User: What is the target?

Expert: It is HmoA, a heme-degrading monooxygenase from Actinomycetes. The site combines a helical stretch rich in charged residues with neighbouring loop and strand positions.

User: Here are the sequences, each numbered sequentially along its chain.

Target: MSARIVFLIRVPAERTDDFLTAYEKIRYEVAGGVPGHLKDQVCQSATDPEQWLITSEWANLDAFLAWEAGEEHRELVKPMRECITEARSLRFHIRQETSSPS

Starting nanobody: QVKLEESGGGSVQAGGSLRLSCAASGHTFSIYAMGWFRQVPGKEREGVARIISSSGVTWYADSVRDRFTISQDNAKNTVYLQMNSLKLEDTAIYYCTLEAWTEGGSWTALEVWGQGTQVTVSS

The two are predicted to dock like this:
């Protein structure tokens, strides 16, 4: 059962460029080599510029949990974690999905 | 101020076992993960094992998989490393690590390293 991870975070306005630079390294490393990763998005709140959301989709929750525990994850995400001041990780099973027709 | 107290190191013959302990203490903090690194003199440190506090999910380096077991006691902010079937190449200084969030008014990422404990495996 595919999974959605939601990482709800705050980034001080003065750290925005550092945060995005750190995430640039993360996004391509993960997309290029982590088993079970499907896609991710970095979203900034439309009304609070310090509120951010990183969401990712995985083939299953266990694939994400294994990646999260790994040493490669630790090293890769460390610069990003130093840019954020609040964090909450939420984990979901995707029960239903709808896409607009093309 | 957060500190780590390691114990359980020492000398053992190849094939033997040791159990390392590491307790985190200090000012207000919330543990994200704890783990162990090791360093052979003259070489770079390498990750050994890691545990995510909330899920209990573990990671091991390939060189120690199936021989070492990391576990946690969240009530005591303590992590353990059970090291079985020890080999000469396991001889190193073992460092406990803590990844945490600290401070109540503004959360700040925190990484703390222990002082290291010597593990020596002899034939």
């Amino acid at each position: 059962m595919s999974a959605r991870i939601v990482f709800l975070i705050r980034v001080p306005a003065e750290r925005t460029d550092d945060f995005l630079t750190a995430y640039e390294k993360i996004r391509y490393e993960v997309a290029g080599g982590v088993p079970g990763h499907l896609k991710d998005q970095v979203c900034q709140s439309a009304t609070d510029p310090e509120q951010w959301l990183i969401t990712s989709e995985w083939a299953n929750l266990d694939a994400f949990l294994a990646w999260e525990a790994g040493e490669e994850h630790r090293e890769l995400v460390k610069p990003m974690r130093e840019c954020i001041t609040e964090a909450r990780s939420l984990r979901f099973h995707i029960r239903q999905e709808t896409s607009s027709p093309s | 101020q957060v500190k780590l107290e390691e114990s359980g190191g020492g000398s053992v013959q190849a094939g033997g076992s040791l159990r390392l302990s590491c307790a985190a203490s200090g000012h207000t903090f919330s543990i994200y993960a704890m783990g162990w690194f090791r360093q052979v003199p003259g070489k770079e440190r390498e990750g050994v094992a890691r545990i995510i506090s909330s899920s209990g999910v573990t990671w091991y380096a390939d060189s120690v998989r199936d021989r070492f077991t990391i576990s946690q006691d969240n009530a005591k902010n303590t992590v353990y490393l059970q090291m079985n079937s020890l080999k000469l190449e396991d001889t190193a200084i073992y460092y406990c690590t803590l990844e945490a969030w600290t401070e109540g008014g503004s959360w700040t990422a925190l990484e703390v390293w222990g002082q290291g404990t010597q593990v020596t495996v002899s034939s």

How should I read your answers?

Expert: Every structure and binding verdict here comes from computation, not experiment. Each mutant is built on and compared with the reference, the best design so far. Replaced residues belong to the nanobody, and the partners they touch belong to the target.

User: In CDR1, Tyr32 hydrogen-bonds to the target's Glu68 and rests against Glu68 and Arg81. What does Y32D do?

Expert: It is expected to reduce affinity. Asp32 forms a salt bridge with Arg81 but loses Glu68. One charge pair apparently cannot make up for a ring that reaches both residues.

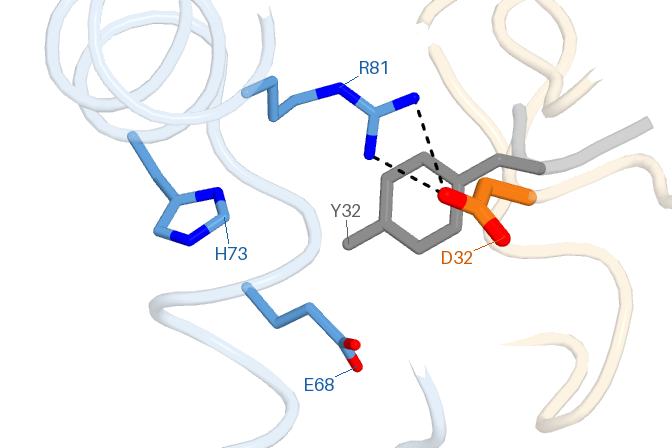
Y32D with the target's Glu68, His73 and Arg81; close-ups show the old side chain gray, the new one orange and target residues blue. These views use one predicted model apiece and draw its polar contacts as dashes; the description keeps to bonds found in a majority of the models.

User: What about W107F/T108R/A109Y in CDR3? Trp107 has a backbone hydrogen bond with Thr85 and touches Glu86, Thr108 has no lasting partner, and Ala109 touches Arg81.

Expert: This mutant is predicted to boost binding and becomes the reference. Phe107 lies along Thr85, Glu86 and Ala87, while Arg108 stays unengaged. Tyr109 packs against Arg81 and hydrogen-bonds to it, and the nanobody's Tyr32 gains a bond to Arg81 too. Fuller coverage of that arginine may help, but the credit cannot be divided among the replacements.

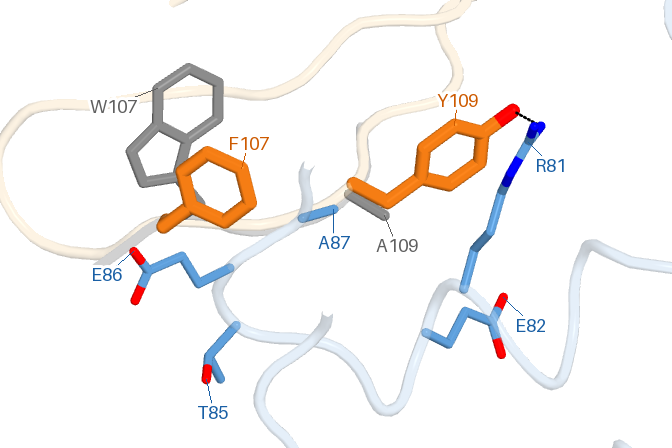
W107F and A109Y with the target's Arg81, Glu82, Thr85, Glu86 and Ala87.

User: Ile52 in CDR2 sits against Glu68 and Ala69. How does I52G fare?

Expert: It is predicted to diminish binding sharply. Gly52 makes no stable contact. Removing the side chain probably leaves a gap against the helix and may loosen the loop.

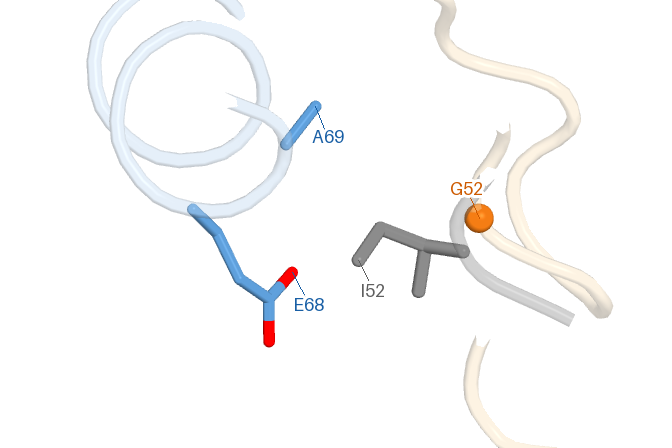
I52G with the target's Glu68 and Ala69.

User: Arg50 in CDR2 hydrogen-bonds to the backbone of Glu68, Ala69 and Gly70. It also touches Arg74, and its charge lies near those of Arg74 and Arg81. What happens with R50L?

Expert: A large reduction in affinity is expected, and the mutant cannot be placed reliably on the target. Leucine removes the like charge but cannot make those hydrogen bonds, which seem to matter more.

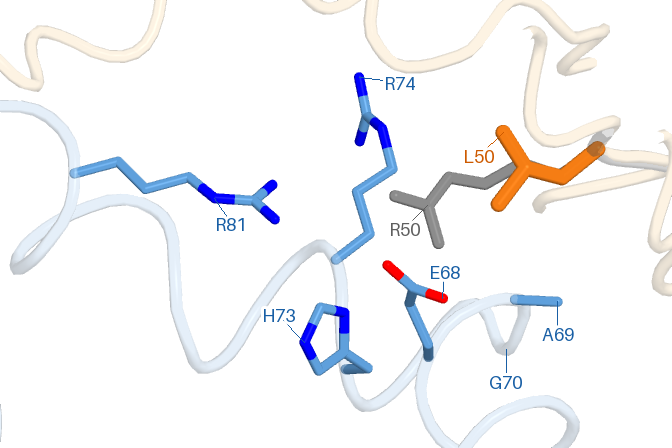
R50L laid onto the earlier design's pose, with the target's Glu68, Ala69, Gly70, His73, Arg74 and Arg81.

User: And Y109N, where the tyrosine packs against Arg81 and hydrogen-bonds to it?

Expert: That is expected to reduce affinity. Asn109 touches Arg81 and Glu82 but lacks the hydrogen bond. A small amide probably covers the arginine less well than a ring does.

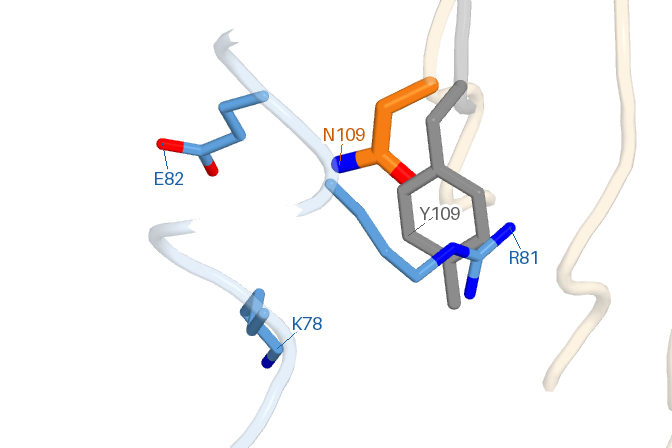
Y109N with the target's Lys78, Arg81 and Glu82.

User: R50K puts another positive residue in place of the arginine that bonds to the backbone of Glu68 to Gly70. What is the result?

Expert: Binding is predicted to diminish greatly, again with no trustworthy placement. Charge alone appears insufficient. Arginine's guanidinium group can donate hydrogen bonds across a span that lysine's single amine cannot match.

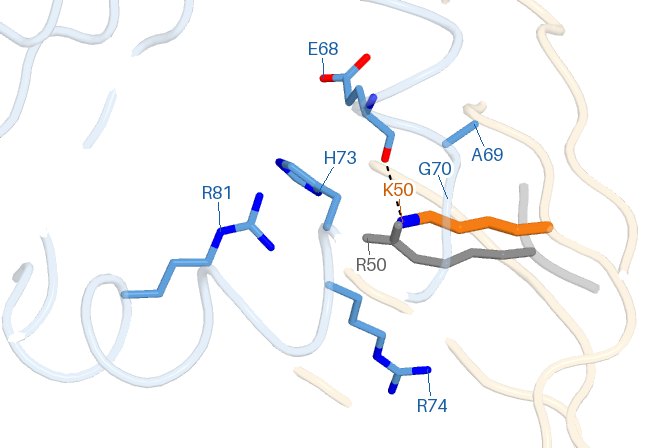
R50K with the target's Glu68, Ala69, Gly70, His73, Arg74 and Arg81.

User: Consider Y32G/Y109A/E111D. Both tyrosines bond to Arg81, Tyr32 also holds Glu68, and Glu111 in CDR3 forms salt bridges with Arg74 and Lys78.

Expert: The combination is expected to reduce affinity severely, and its binding position is uncertain. Stripping both rings from Arg81 is a plausible cause, though this mutant cannot separate the three replacements.

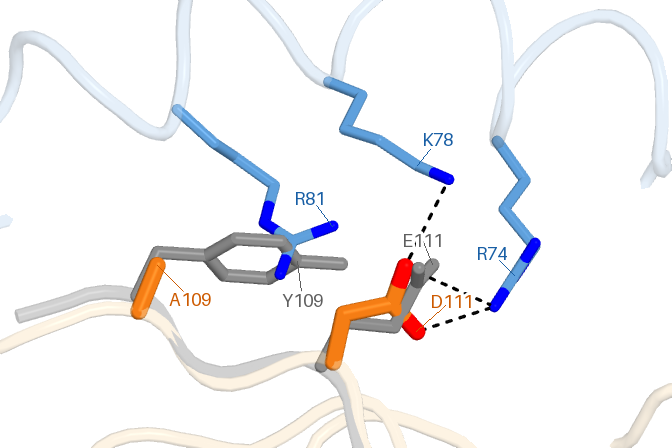
E111D and Y109A with the target's Arg74, Lys78 and Arg81.

User: Phe107 lies along Thr85, Glu86 and Ala87. What does F107M change?

Expert: Predicted binding is essentially unchanged, so the reference keeps Phe107. Met107 touches Glu86 and makes a backbone hydrogen bond with Thr85, as tryptophan does in the starting design. This strand does not seem to require an aromatic partner.

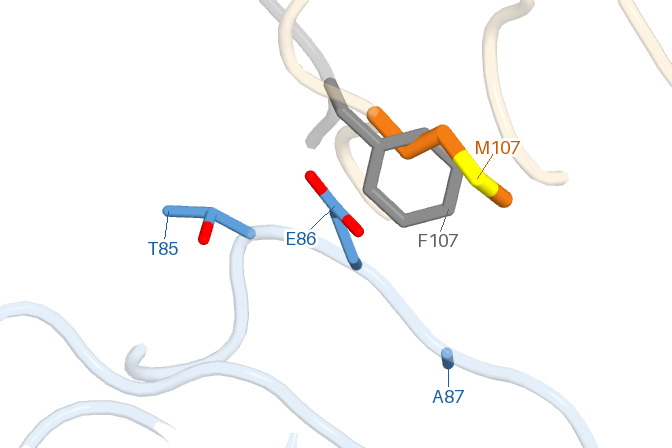
F107M with the target's Thr85, Glu86 and Ala87.

User: How about V57Y/Y109E/E111W? Val57 in CDR2 touches Leu65, Tyr109 holds Arg81, and Glu111 pairs with Arg74 and Lys78.

Expert: This mutant is predicted to diminish binding substantially. Tyr57 hydrogen-bonds to Asp62 and touches Leu65 and Ala66, and Glu109 pairs with Arg81. Trp111 merely rests on Arg74, and the nanobody's Phe37 loses Glu71. Giving up both salt bridges at 111 and the ring at 109 may outweigh the gains, but no single replacement can be blamed.

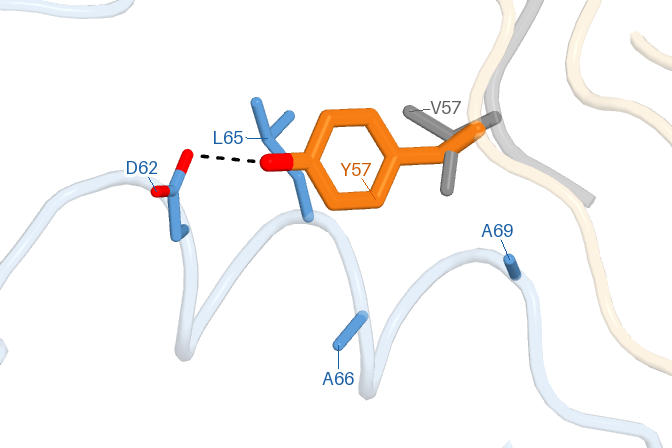
V57Y with the target's Asp62, Leu65, Ala66 and Ala69.

User: What if Ile52, against Glu68 and Ala69, is changed by I52N?

Expert: Affinity is expected to fall, though less than with glycine. Asn52 only grazes Glu68. Together, the two mutants suggest that this position needs nonpolar bulk.

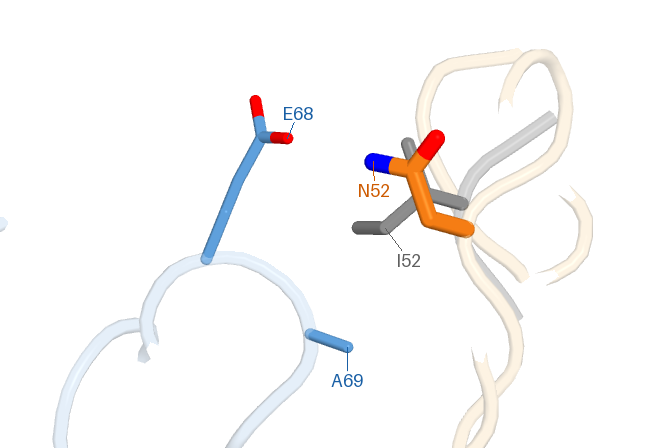
I52N with the target's Glu68 and Ala69.

User: Tyr32 packs against and bonds to both Glu68 and Arg81. What does Y32G do alone?

Expert: It is predicted to diminish binding, with Gly32 holding no lasting contact. The loss is smaller than for Y32G/Y109A/E111D, so the other replacements probably contribute there.

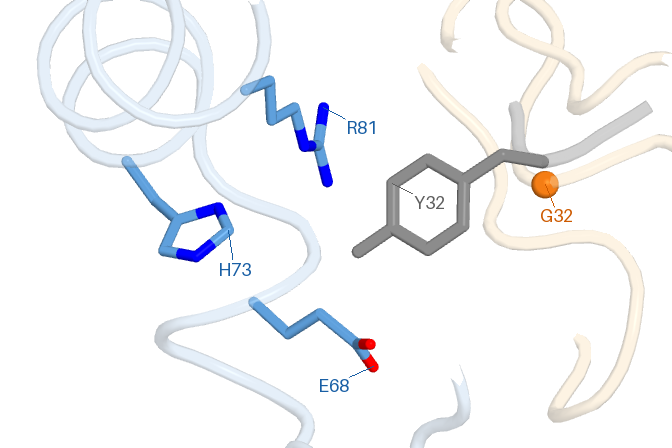
Y32G with the target's Glu68, His73 and Arg81.

User: And Y109Q, at the tyrosine bonded to Arg81?

Expert: Reduced affinity is expected. Gln109 touches Arg81 without a hydrogen bond, and the nanobody's Phe107 loses Thr85. The longer amide seems no better than asparagine at standing in for the ring.

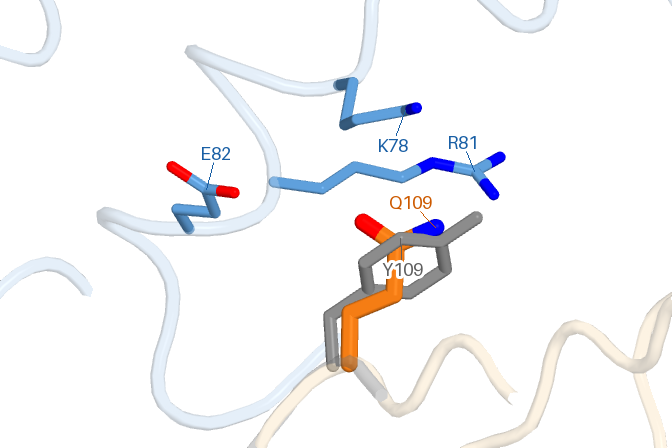
Y109Q with the target's Lys78, Arg81 and Glu82.

User: Ser55 in CDR2 has no regular partner on the target. What comes of S55D?

Expert: It is expected to enhance affinity, and this mutant becomes the reference. Asp55 forms a salt bridge with Arg91 on a target strand, and the nanobody shifts. Its Tyr32 trades Arg81 for the target's Ser89, its framework Arg45 pairs with the target's Glu71, and its Arg50 loses the backbone bond to Glu68. The new charge pair probably adds an anchor, though the rearrangement may contribute too.

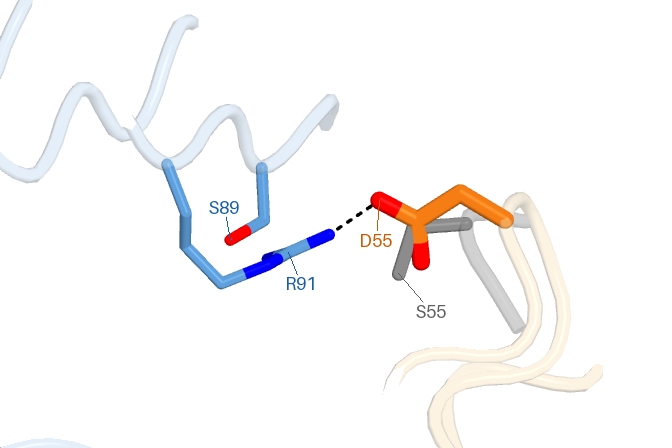
S55D with the target's Ser89 and Arg91, the old binder laid onto the new pose.

User: Trp101 in CDR3 now bonds to the backbone of Arg81 and packs against Arg81, Ile84 and Ala87. What about W101E?

Expert: Binding is predicted to diminish. Glu101 finds no stable partner, the nanobody's Glu99 loses its salt bridge with Arg81, and its Tyr32 loses the bond to Ser89. A carboxylate probably suits this partly nonpolar patch poorly.

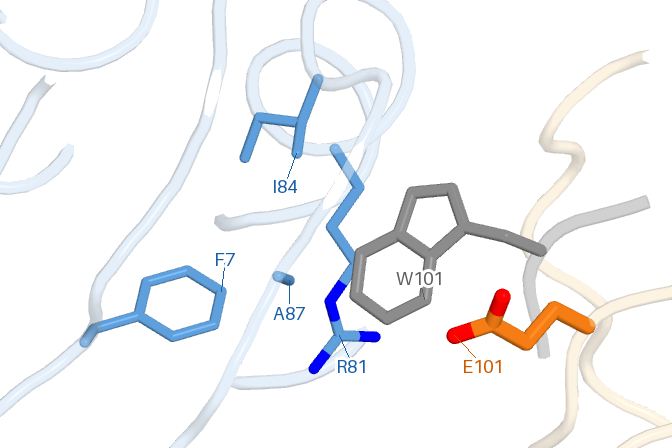
W101E with the target's Phe7, Arg81, Ile84 and Ala87.

User: How does W101V do at that same patch of Arg81, Ile84 and Ala87?

Expert: It is expected to reduce affinity greatly. Val101 also fails to engage, and the nanobody's Val57 loses Arg91. Being nonpolar is apparently not enough without the indole's reach and hydrogen-bond donor. The contacts do not explain why valine fares worse than glutamate.

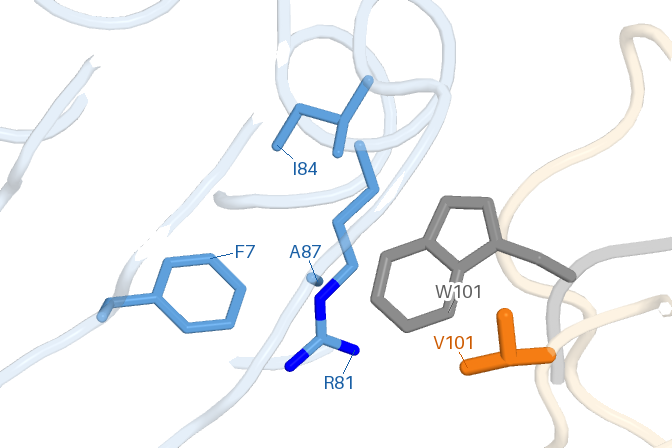
W101V with the target's Phe7, Arg81, Ile84 and Ala87.

User: Val57 currently touches Leu65 and Arg91. What is the effect of V57S?

Expert: The prediction is diminished binding. Ser57 hydrogen-bonds to Arg91 but gives up the packing, and the nanobody's Trp101 loses its bond to the Arg81 backbone. Nonpolar contact with Leu65 seems worth more than the new bond.

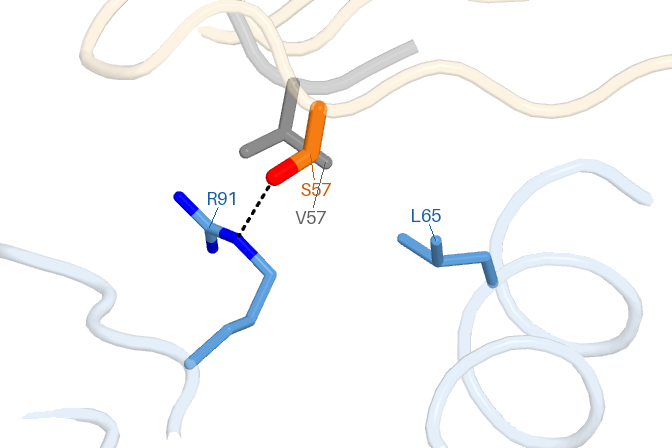
V57S with the target's Leu65 and Arg91.

User: Glu111 packs against and forms salt bridges with Arg74 and Lys78, close to the like-charged Glu75. What does E111D do alone?

Expert: It is predicted to boost binding and is carried into the reference. Asp111 keeps both salt bridges and remains near Glu75, while the nanobody's Thr97 gains contact with Arg74. The shorter acid may let CDR3 settle closer. This suggests the tyrosine losses drive the result for Y32G/Y109A/E111D, although that mutant comes from a different reference.

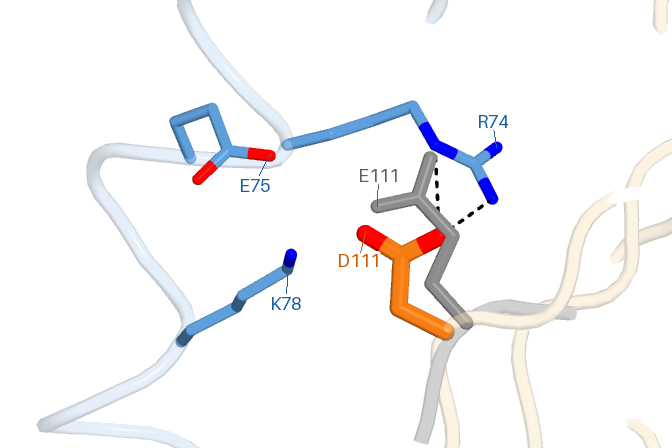
E111D with the target's Arg74, Glu75 and Lys78.

User: Tyr109 now lies against Lys78, Arg81 and Glu82, still bonded to Arg81. What happens with Y109K?

Expert: A steep reduction in affinity is expected. Lys109 holds no contact, the nanobody's Phe37 loses Arg74, and its Tyr32 loses the bond to Ser89. Repulsion from Lys78 and Arg81 likely compounds the loss of the ring.

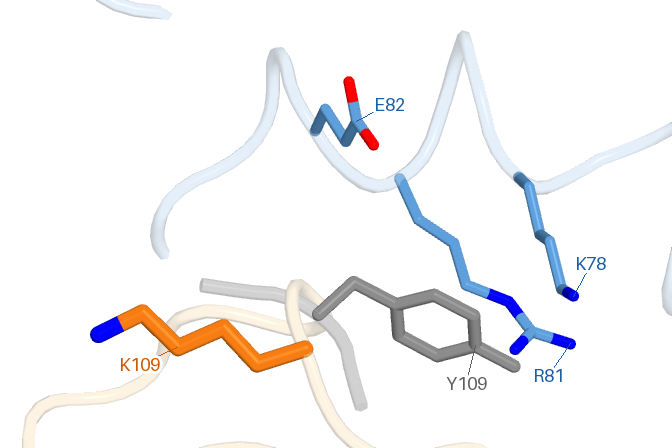
Y109K with the target's Lys78, Arg81 and Glu82.

User: And Y32G/F107S/Y109S? Tyr32 holds Glu68 and Ser89, Phe107 touches Thr85, and Tyr109 spans Lys78, Arg81 and Glu82.

Expert: This mutant is predicted to diminish binding. Gly32 disengages, Ser107 bonds to the Thr85 backbone, and Ser109 bonds to Arg81 and touches Glu82. The nanobody's Ala100 gains a backbone bond to Arg81, but its Glu99 and Trp101 lose their polar links to that residue. Small polar groups apparently do not make up for the lost rings, though the individual effects are unresolved.

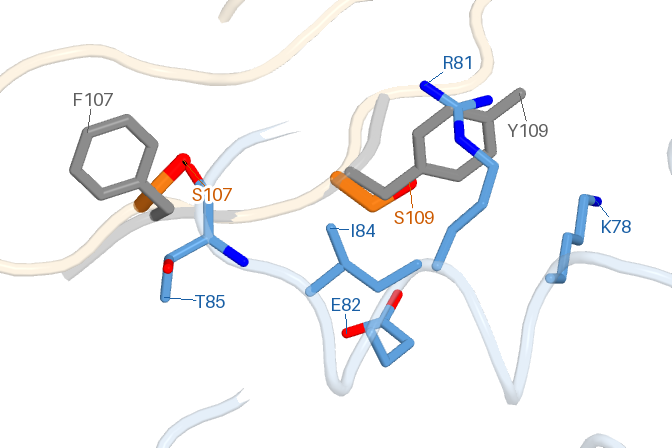
Y109S and F107S with the target's Lys78, Arg81, Glu82, Ile84 and Thr85.

User: Which design is best overall?

Expert: The one carrying S55D/W107F/T108R/A109Y/E111D. Its interface is confidently modelled, and it is expected to enhance affinity greatly over the start.

Final nanobody: QVKLEESGGGSVQAGGSLRLSCAASGHTFSIYAMGWFRQVPGKEREGVARIISSDGVTWYADSVRDRFTISQDNAKNTVYLQMNSLKLEDTAIYYCTLEAWTEGGSFRYLDVWGQGTQVTVSS

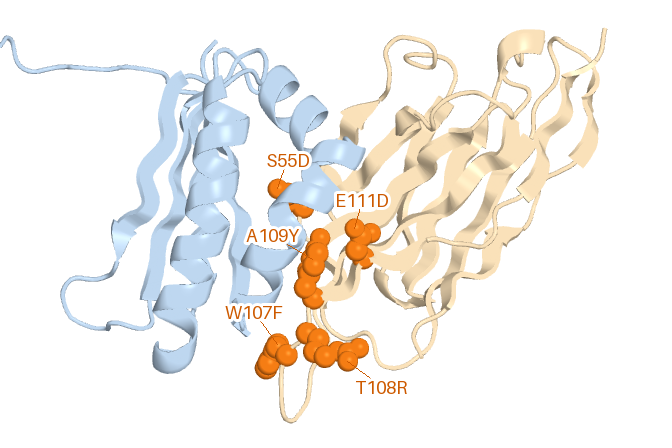
The final complex, target pale blue and binder pale orange, with side chains that differ from the start as orange spheres.

User: So what does this target want from a binder?

Expert: The predictions favor acids facing its basic residues: the nanobody's Asp55 for Arg91, Asp111 for Arg74 and Lys78, and Glu99 for Arg74 and Arg81. They also favor large rings that both pack and hydrogen-bond, with Tyr109 on Arg81, Trp101 across Arg81, Ile84 and Ala87, and Tyr32 between Glu68 and Ser89.

In CDR2, they favor keeping Arg50, which in the final model forms a salt bridge with the target's Glu68. Nonpolar side chains are preferred at 52 and 57, where Ile52 now meets Arg91 and Val57 meets Leu65. Position 107 is more tolerant, accepting phenylalanine or methionine.

The predictions argue against replacing Arg50, even with lysine, putting a positive charge at 109, or trading the rings at 32, 101 and 109 for smaller side chains, even ones that offer a salt bridge.